The target is a DUF4913 domain-containing protein from Actinomycetes.

Target sequence: MGALMSGTEEAAEQPEFYFADVFVFVSDYLAQVIRRRVNGSSATWCPRWWEHPEAGARLSALWLAWEHLRQDPALGMSTWWLHHADPHLRVLMDADSGPFAACSPKDGHTAYPFDPLPVDPRPE

Starting nanobody, numbered sequentially along the chain: QVQLVESGGALVQPGGSLRLSCAASGFIESIRLNRWYRQAPGKEREWVAGIFRSYGRTSYEDSVEGRFTISRDDARNTVYLQMNSLKPEDTAVYYCAADKITRGAPFFTYWGQGTQVTVSS

Backbone model:
């Protein structure tokens, strides 16, 4: 390991995200790279995915995992697809039980009349 | 941690115009999407317009497109909704919402208190 040039201390540089936020990540990368049948039958998608809280949370996690894993040129993207993208997308795009079940690419976002998961009052 | 305050709601005649403001304070640097919603009496809250921080892209609900314009003034940390050609069916409480995205943090939405817009002859 060579010494730093001229003995100058180099300030640690904070890593910058490749995508500015999850919205850019989805629009400029995820939506462009995923080209598969999403016709509202066995798989579906919502063009206003951010209107679904679970989708917001999952896609934000997926984006941050992408930003971390892209730094490993050998296994990063393979790990990201197999361990992060596939499981999240399987849940999100499930036309029967996923958060986009009432939406489709063709018909767009259908207002999601949802209740939060029920939680009994805490015992006193 | 983020506070949103709407203003500009008023009583206006059909065909009139109003400009709503949504001023943000607190830890606002992580706000990446701003939206307007409205809720008429006895109806569910519905989305009206949104503006993304990146690229300044905007989107609108079909019934307001062409009449309403969402914009952002970053220097004042304020989002506006310019409403033109107002109709009685635009009568509602208007809410602004802001979506916070931070590194490693969950996706959060903050809401303002609402401002009343009434369009009547």
């Amino acid at each position: 390991m060579g010494a730093l040039m001229s003995g100058t201390e180099e300030a640690a540089e904070q890593p910058e995200f490749y995508f500015a936020d999850v919205f850019v990540f989805v629009s400029d990368y995820l939506a462009q790279v995923i080209r598969r049948r999403v016709n509202g039958s066995s798989a579906t998608w919502c063009p206003r995915w951010w209107e679904h809280p679970e989708a917001g949370a999952r896609l934000s996690a997926l984006w941050l995992a992408w930003e971390h894993l892209r730094q490993d040129p050998a296994l990063g993207m393979s790990t990201w697809w197999l361990h992060h993208a596939d499981p999240h997308l399987r849940v999100l795009m499930d036309a029967d039980s996923g958060p986009f079940a009432a939406c489709s690419p063709k018909d767009g976002h259908t207002a999601y009349p949802f209740d939060p998961l029920p939680v009994d009052p805490r015992p006193e | 941690q983020v506070q949103l305050v709407e203003s500009g709601g008023a009583l206006v005649q059909p065909g009139g115009s109003l400009r709503l403001s949504c001023a943000a304070s607190g830890f606002i640097e992580s706000i990446r999407l701003n939206r307007w919603y409205r809720q008429a009496p006895g109806k569910e809250r519905e989305w009206v317009a949104g503006i993304f921080r990146s690229y300044g892209r905007t989107s609108y609900e079909d019934s307001v497109e062409g009449r309403f314009t969402i914009s952002r003034d970053d220097a004042r940390n304020t989002v506006y909704l310019q409403m033109n050609s107002l109709k009685p069916e635009d009568t509602a409480v208007y809410y602004c919402a802001a979506d916070k995205i931070t590194r490693g943090a969950p996706f959060f939405t903050y809401w303002g208190q609402g401002t009343q817009v009434t369009v009547s002859s």

All structures and outcomes described here are computed predictions, and none has been checked by experiment.

## Variant 1: S54H/A105G

The binder's Ser54 in CDR2 becomes histidine and Ala105 in CDR3 becomes glycine, and the variant ranks worse than the starting nanobody. Neither molecule is placed reliably on the target, so contacts cannot explain the difference. The starting nanobody remains the reference, the best design so far, on which each new variant is built and against which it is judged.

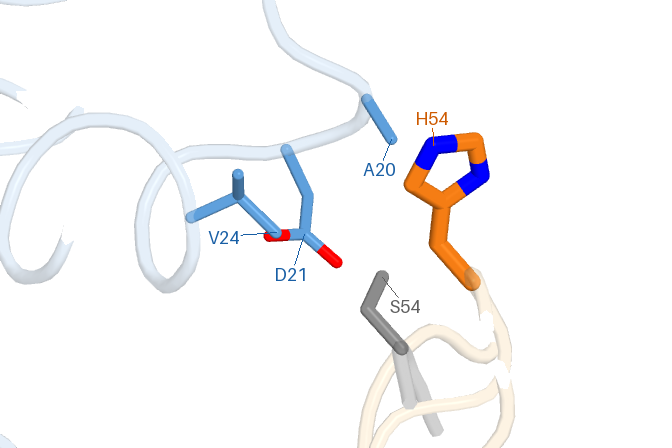
S54H near target Ala20, Asp21 and Val24, with the old side chain gray, the new one orange and target residues blue. The close-ups each come from a single predicted structure, whose polar contacts are dashed; the discussion ignores those that don't recur across predictions.

## Variant 2: R32A/I101V

Replacing Arg32 in CDR1 with alanine and Ile101 in CDR3 with valine leaves predicted affinity about the same. Both side chains shrink and a positive charge disappears, but the binding mode stays uncertain. The mutations could be neutral or could offset each other, and the reference is unchanged.

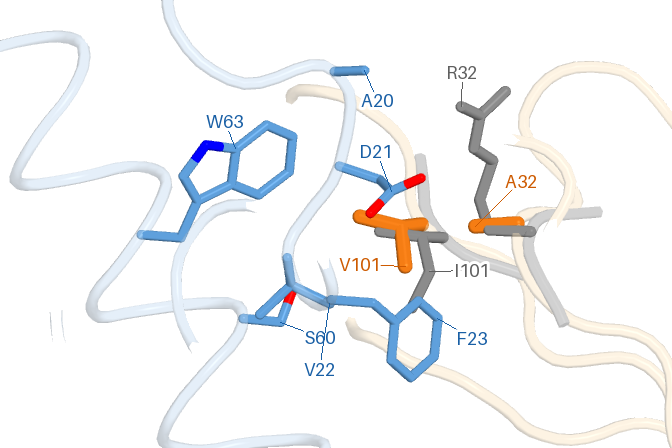
R32A/I101V with target Ala20, Asp21, Val22, Phe23, Ser60 and Trp63.

## Variant 3: A105G

With A105G alone, the nanobody is predicted to bind more weakly. Removing the methyl group may loosen CDR3, although there is no dependable complex in which to examine that idea. Ala105 stays.

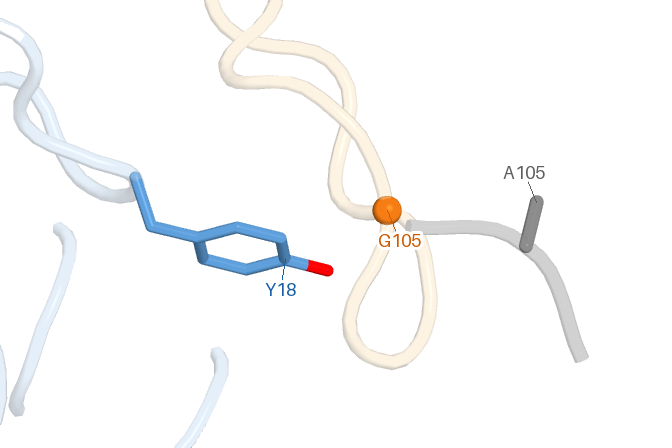
A105G near target Tyr18, with the old binder laid onto the new pose.

## Variant 4: F52M

Exchanging Phe52 in CDR2 for methionine decreases predicted affinity. A flat aromatic ring gives way to a flexible chain, but both placements are too uncertain to identify a lost contact. The reference keeps Phe52.

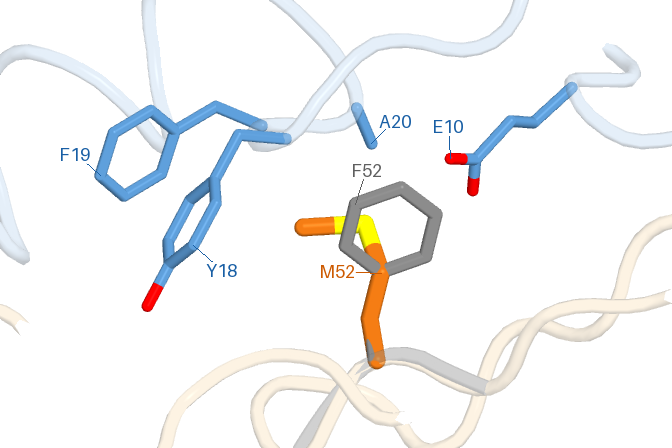
F52M with target Glu10, Tyr18, Phe19 and Ala20, the old binder superimposed on the new pose.

## Variant 5: Y55R/I101V

Tyr55 in CDR2 becomes arginine alongside I101V, and the variant is predicted to bind more tightly. The nanobody now adopts a well-defined position. Its Arg55 forms a salt bridge with target Asp28, while Val101 rests against target Val22, Phe23 and Trp63, a hydrophobic patch on the helices.

Charge pairing and nonpolar packing could both help, and neither mutation has been tried alone. Both enter the reference.

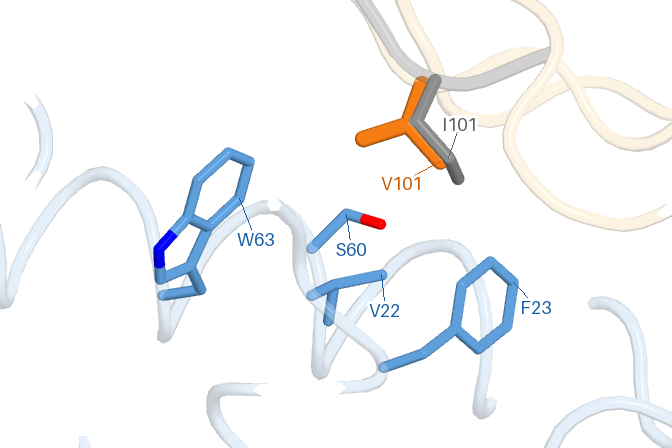
I101V with target Val22, Phe23, Ser60 and Trp63.

## Variant 6: R32N

The R32N variant is expected to be a weaker binder. In the reference, the binder's Arg32 lies against target Asp21 and Phe23 and forms a salt bridge with the aspartate. Asparagine is shorter and neutral, and with it the binding mode becomes uncertain again. Arginine's reach and charge probably help hold CDR1 in place, and it is retained.

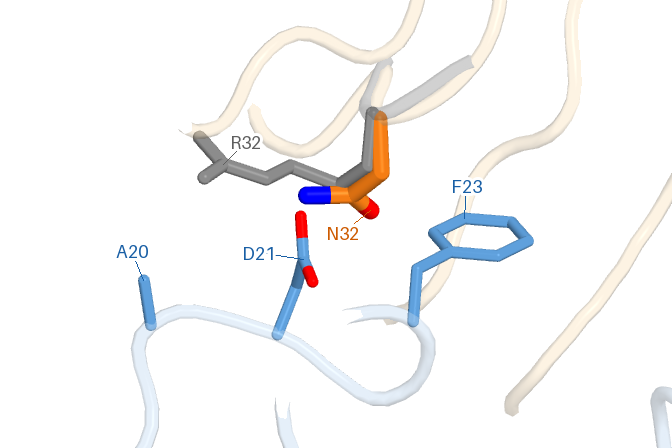
R32N beside target Ala20, Asp21 and Phe23.

## Variant 7: P106G

Predicted affinity increases when Pro106 in CDR3 becomes glycine. Neither residue makes a persistent contact with the target, so direct interactions do not explain the gain. Proline restricts the backbone, and glycine may let neighboring loop residues settle more favorably. P106G is carried forward.

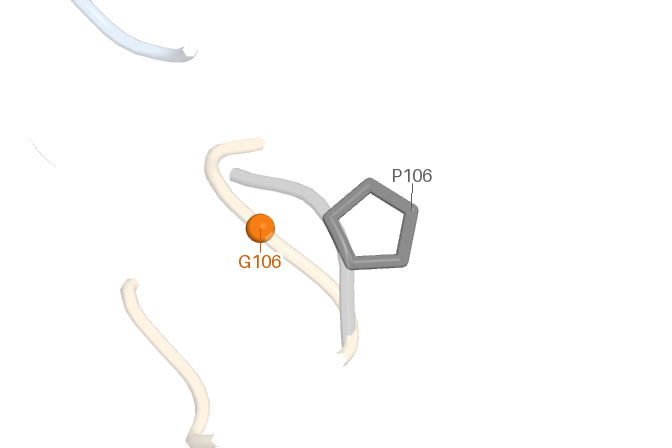
P106G, with no target residue close enough to be drawn.

## Variant 8: R32A/K100E

Combining R32A with a change from lysine to glutamate at CDR3 position 100 gives a variant that ranks worse. Ala32 still touches target Asp21 and Phe23 but cannot form the salt bridge. Position 100 has no lasting target contact with either charge.

Elsewhere, binder Phe107 gains contact with target Ala57, while binder Arg35 and Tyr37 lose their packing against target Trp50 and Glu51, respectively. The missing salt bridge is a plausible cause, but the charge reversal could also act indirectly. Neither mutation is kept.

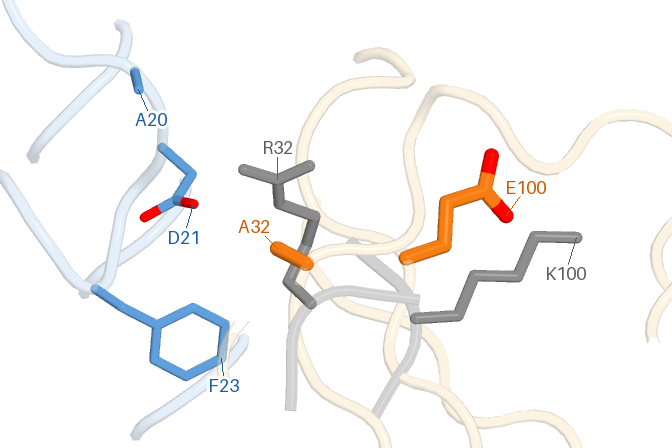
R32A/K100E with target Ala20, Asp21 and Phe23.

## Variant 9: F52I

With isoleucine in place of Phe52, the nanobody is predicted to bind far more weakly. The reference's phenyl ring sits against two aromatic target residues, Phe23 and Trp50, whereas the variant has no reliable placement. Isoleucine is also hydrophobic, but it branches near the backbone and lacks a flat face. Together with F52M, this suggests that the site needs the ring's shape as well as its nonpolar character. Phe52 stays.

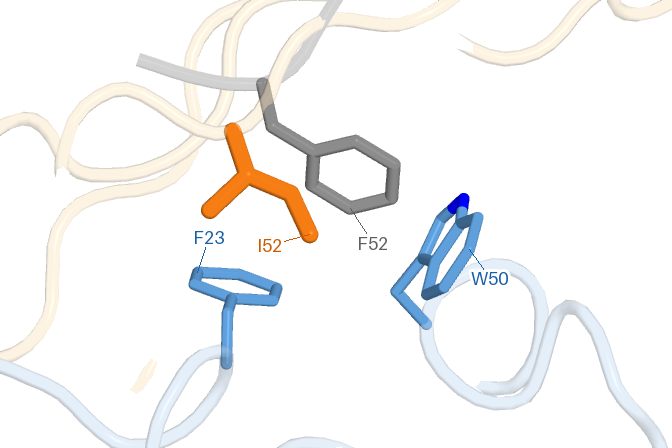
F52I beside target Phe23 and Trp50.

## Variant 10: R32K/F52W

Arg32 becomes lysine and Phe52 becomes tryptophan, and predicted affinity decreases sharply. The complex is no longer well defined, leaving no clear counterpart to Arg32's salt bridge with target Asp21 or Phe52's aromatic contacts.

Both mutations preserve chemical class, but lysine lacks arginine's planar, branched tip, and tryptophan may be too bulky beside target Phe23 and Trp50. Their effects cannot be separated, and both are discarded.

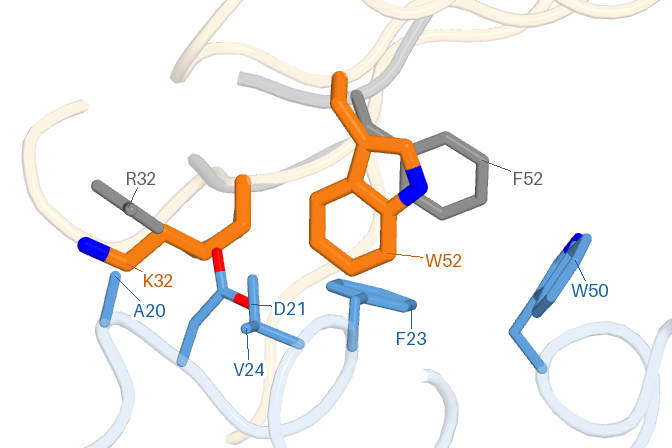
R32K/F52W laid onto the earlier design's pose, with target Ala20, Asp21, Phe23, Val24 and Trp50.

## Variant 11: R32A/R55G

Pairing R32A with glycine in place of Arg55 is expected to give a weaker binder. Ala32 remains against target Asp21 and Phe23 without the charge pairing, and Gly55 gives up the salt bridge to target Asp28 with no stable contact to replace it. The result is consistent with these acidic residues favoring positive partners, though it does not show each bridge's share. Both arginines stay.

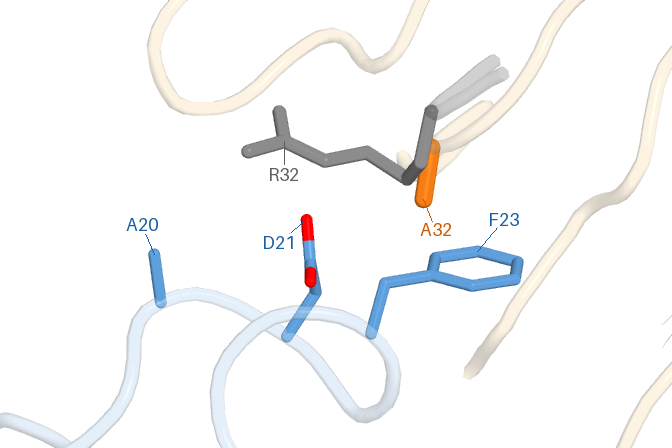
R32A near target Ala20, Asp21 and Phe23.

## Variant 12: D99N

Changing Asp99 in CDR3 to asparagine increases predicted affinity. The aspartate only grazes target Phe23, and the asparagine lightly brushes both Phe23 and Trp50. Farther along the loop, binder Ala105 now meets target Ser60, and binder Phe107 meets target Trp49.

A neutral amide is probably easier to accommodate beside aromatic rings than a similarly sized carboxylate, which is costly to strip of water. The new contacts also suggest a better-seated loop. D99N joins the reference.

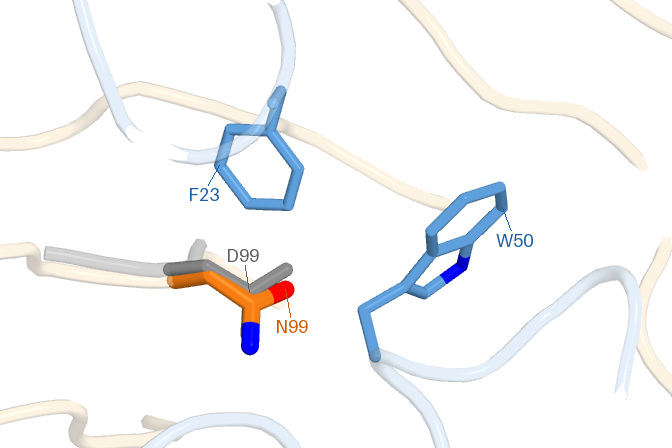
D99N with target Phe23 and Trp50.

## Variant 13: R35W/F52V

Tryptophan replaces Arg35 in CDR1 and valine replaces Phe52, and the variant ranks far worse. In the reference, Arg35 lies along target Trp50 and forms a salt bridge with target Glu51, while Phe52 contacts target Phe23 and Trp50. The variant cannot be positioned with confidence.

Tryptophan cannot supply the charge, and valine has the branched shape that fared poorly in F52I. Either mutation could account for the loss, and neither is adopted.

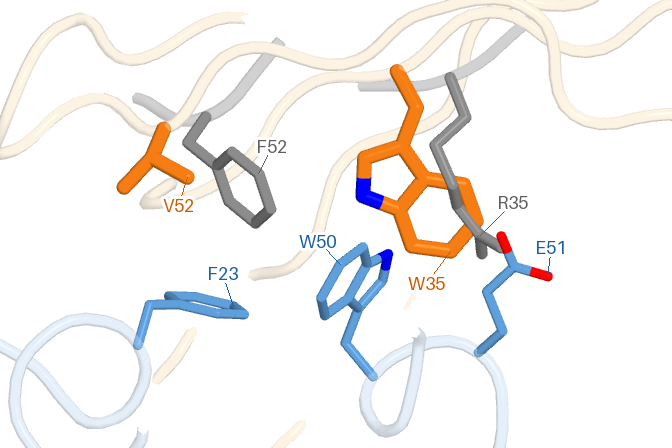
R35W/F52V with target Phe23, Trp50 and Glu51.

## Variant 14: G104T/A105G

In CDR3, Gly104 becomes threonine and Ala105 becomes glycine, giving what is expected to be a stronger binder. Position 104 makes only glancing contact with target Leu64 before and after. Ala105 had rested against target Ser60 and Ala61, whereas Gly105 skims Ala57, Ser60 and Leu64. Binder Phe107 gains packing against target Val22.

Moving the glycine one place along may let the loop seat Phe107 more closely. A105G alone ranked worse in the starting nanobody, so either its effect depends on the surrounding sequence or Thr104 outweighs its cost. The pair is carried forward.

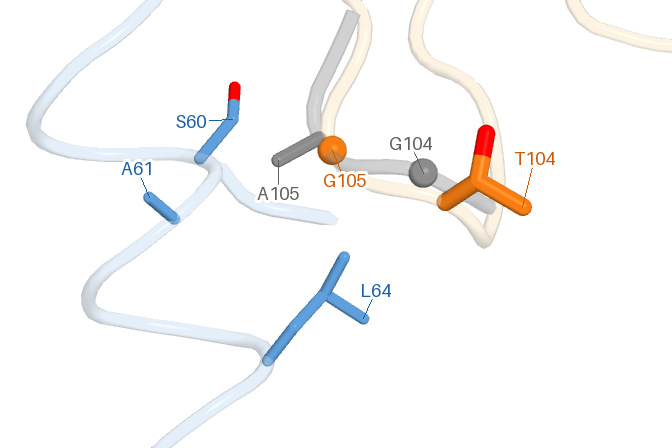
G104T/A105G near target Ser60, Ala61 and Leu64.

## Variant 15: R32D

Aspartate in place of Arg32 causes a large decrease in predicted affinity. Asp32 still contacts target Phe23, but it puts a negative charge next to target Asp21, so repulsion probably replaces the salt bridge. Binder Ser54 gains a hydrogen bond to Asp21, and binder Phe107 trades target Val22 for Ala57, but these adjustments apparently do not compensate. The reference keeps Arg32.

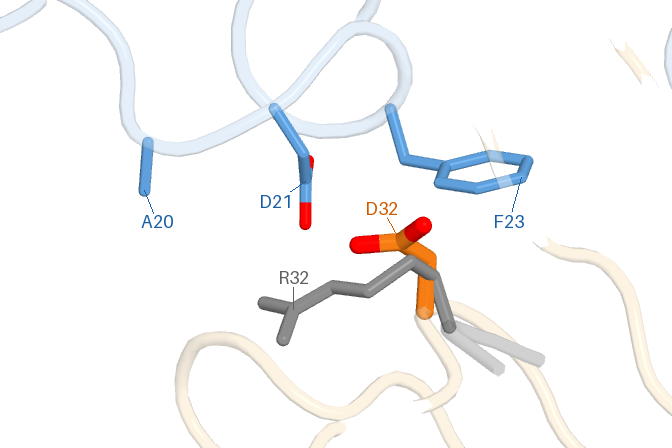
R32D beside target Ala20, Asp21 and Phe23.

## The final design and what the target favors

Variant 14 is the best design overall. It carries Y55R/D99N/I101V/G104T/A105G/P106G, ranks far better than the starting nanobody and has a confidently predicted interface.

Final sequence: QVQLVESGGALVQPGGSLRLSCAASGFIESIRLNRWYRQAPGKEREWVAGIFRSRGRTSYEDSVEGRFTISRDDARNTVYLQMNSLKPEDTAVYYCAANKVTRTGGFFTYWGQGTQVTVSS

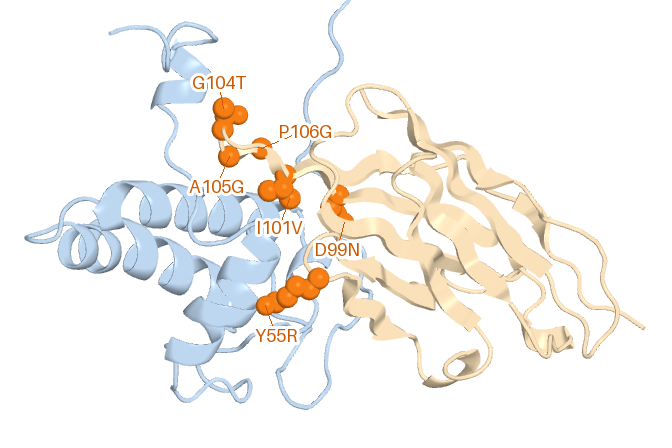
The whole final complex, with the target pale blue, the binder pale orange and side chains that differ from the start as orange spheres.

The predictions favor a binder that covers the hydrophobic surface around target Phe23 and Trp50. Binder Leu33 and Phe52 contact both rings, and Val101 lies against target Val22 and Phe23. Binder Phe107 spans target Val22, Phe23, Trp49, Trp50 and Gly56. Phenylalanine is preferred at position 52, where every variant with a replacement ranks worse.

Around this patch, the models favor positive partners for the target's acidic residues: binder Arg32 pairs with Asp21, Arg35 with Glu51 and Arg55 with Asp28. The evidence is clearest for Arg32, the only one of these mutated alone. The binder's framework adds a hydrogen bond from Tyr37 to target Glu51 and packing from Trp47 against target Arg48, while Arg103 in CDR3 rests on target Phe17.

CDR3 also appears to benefit from residues that make little direct contact: a neutral amide at 99, glycine at 106, and Thr104 together with Gly105. The predictions argue against proline at 106, a negative charge at 99, removing the interface arginines and, above all, a branched aliphatic residue at 52 or an acidic residue facing target Asp21.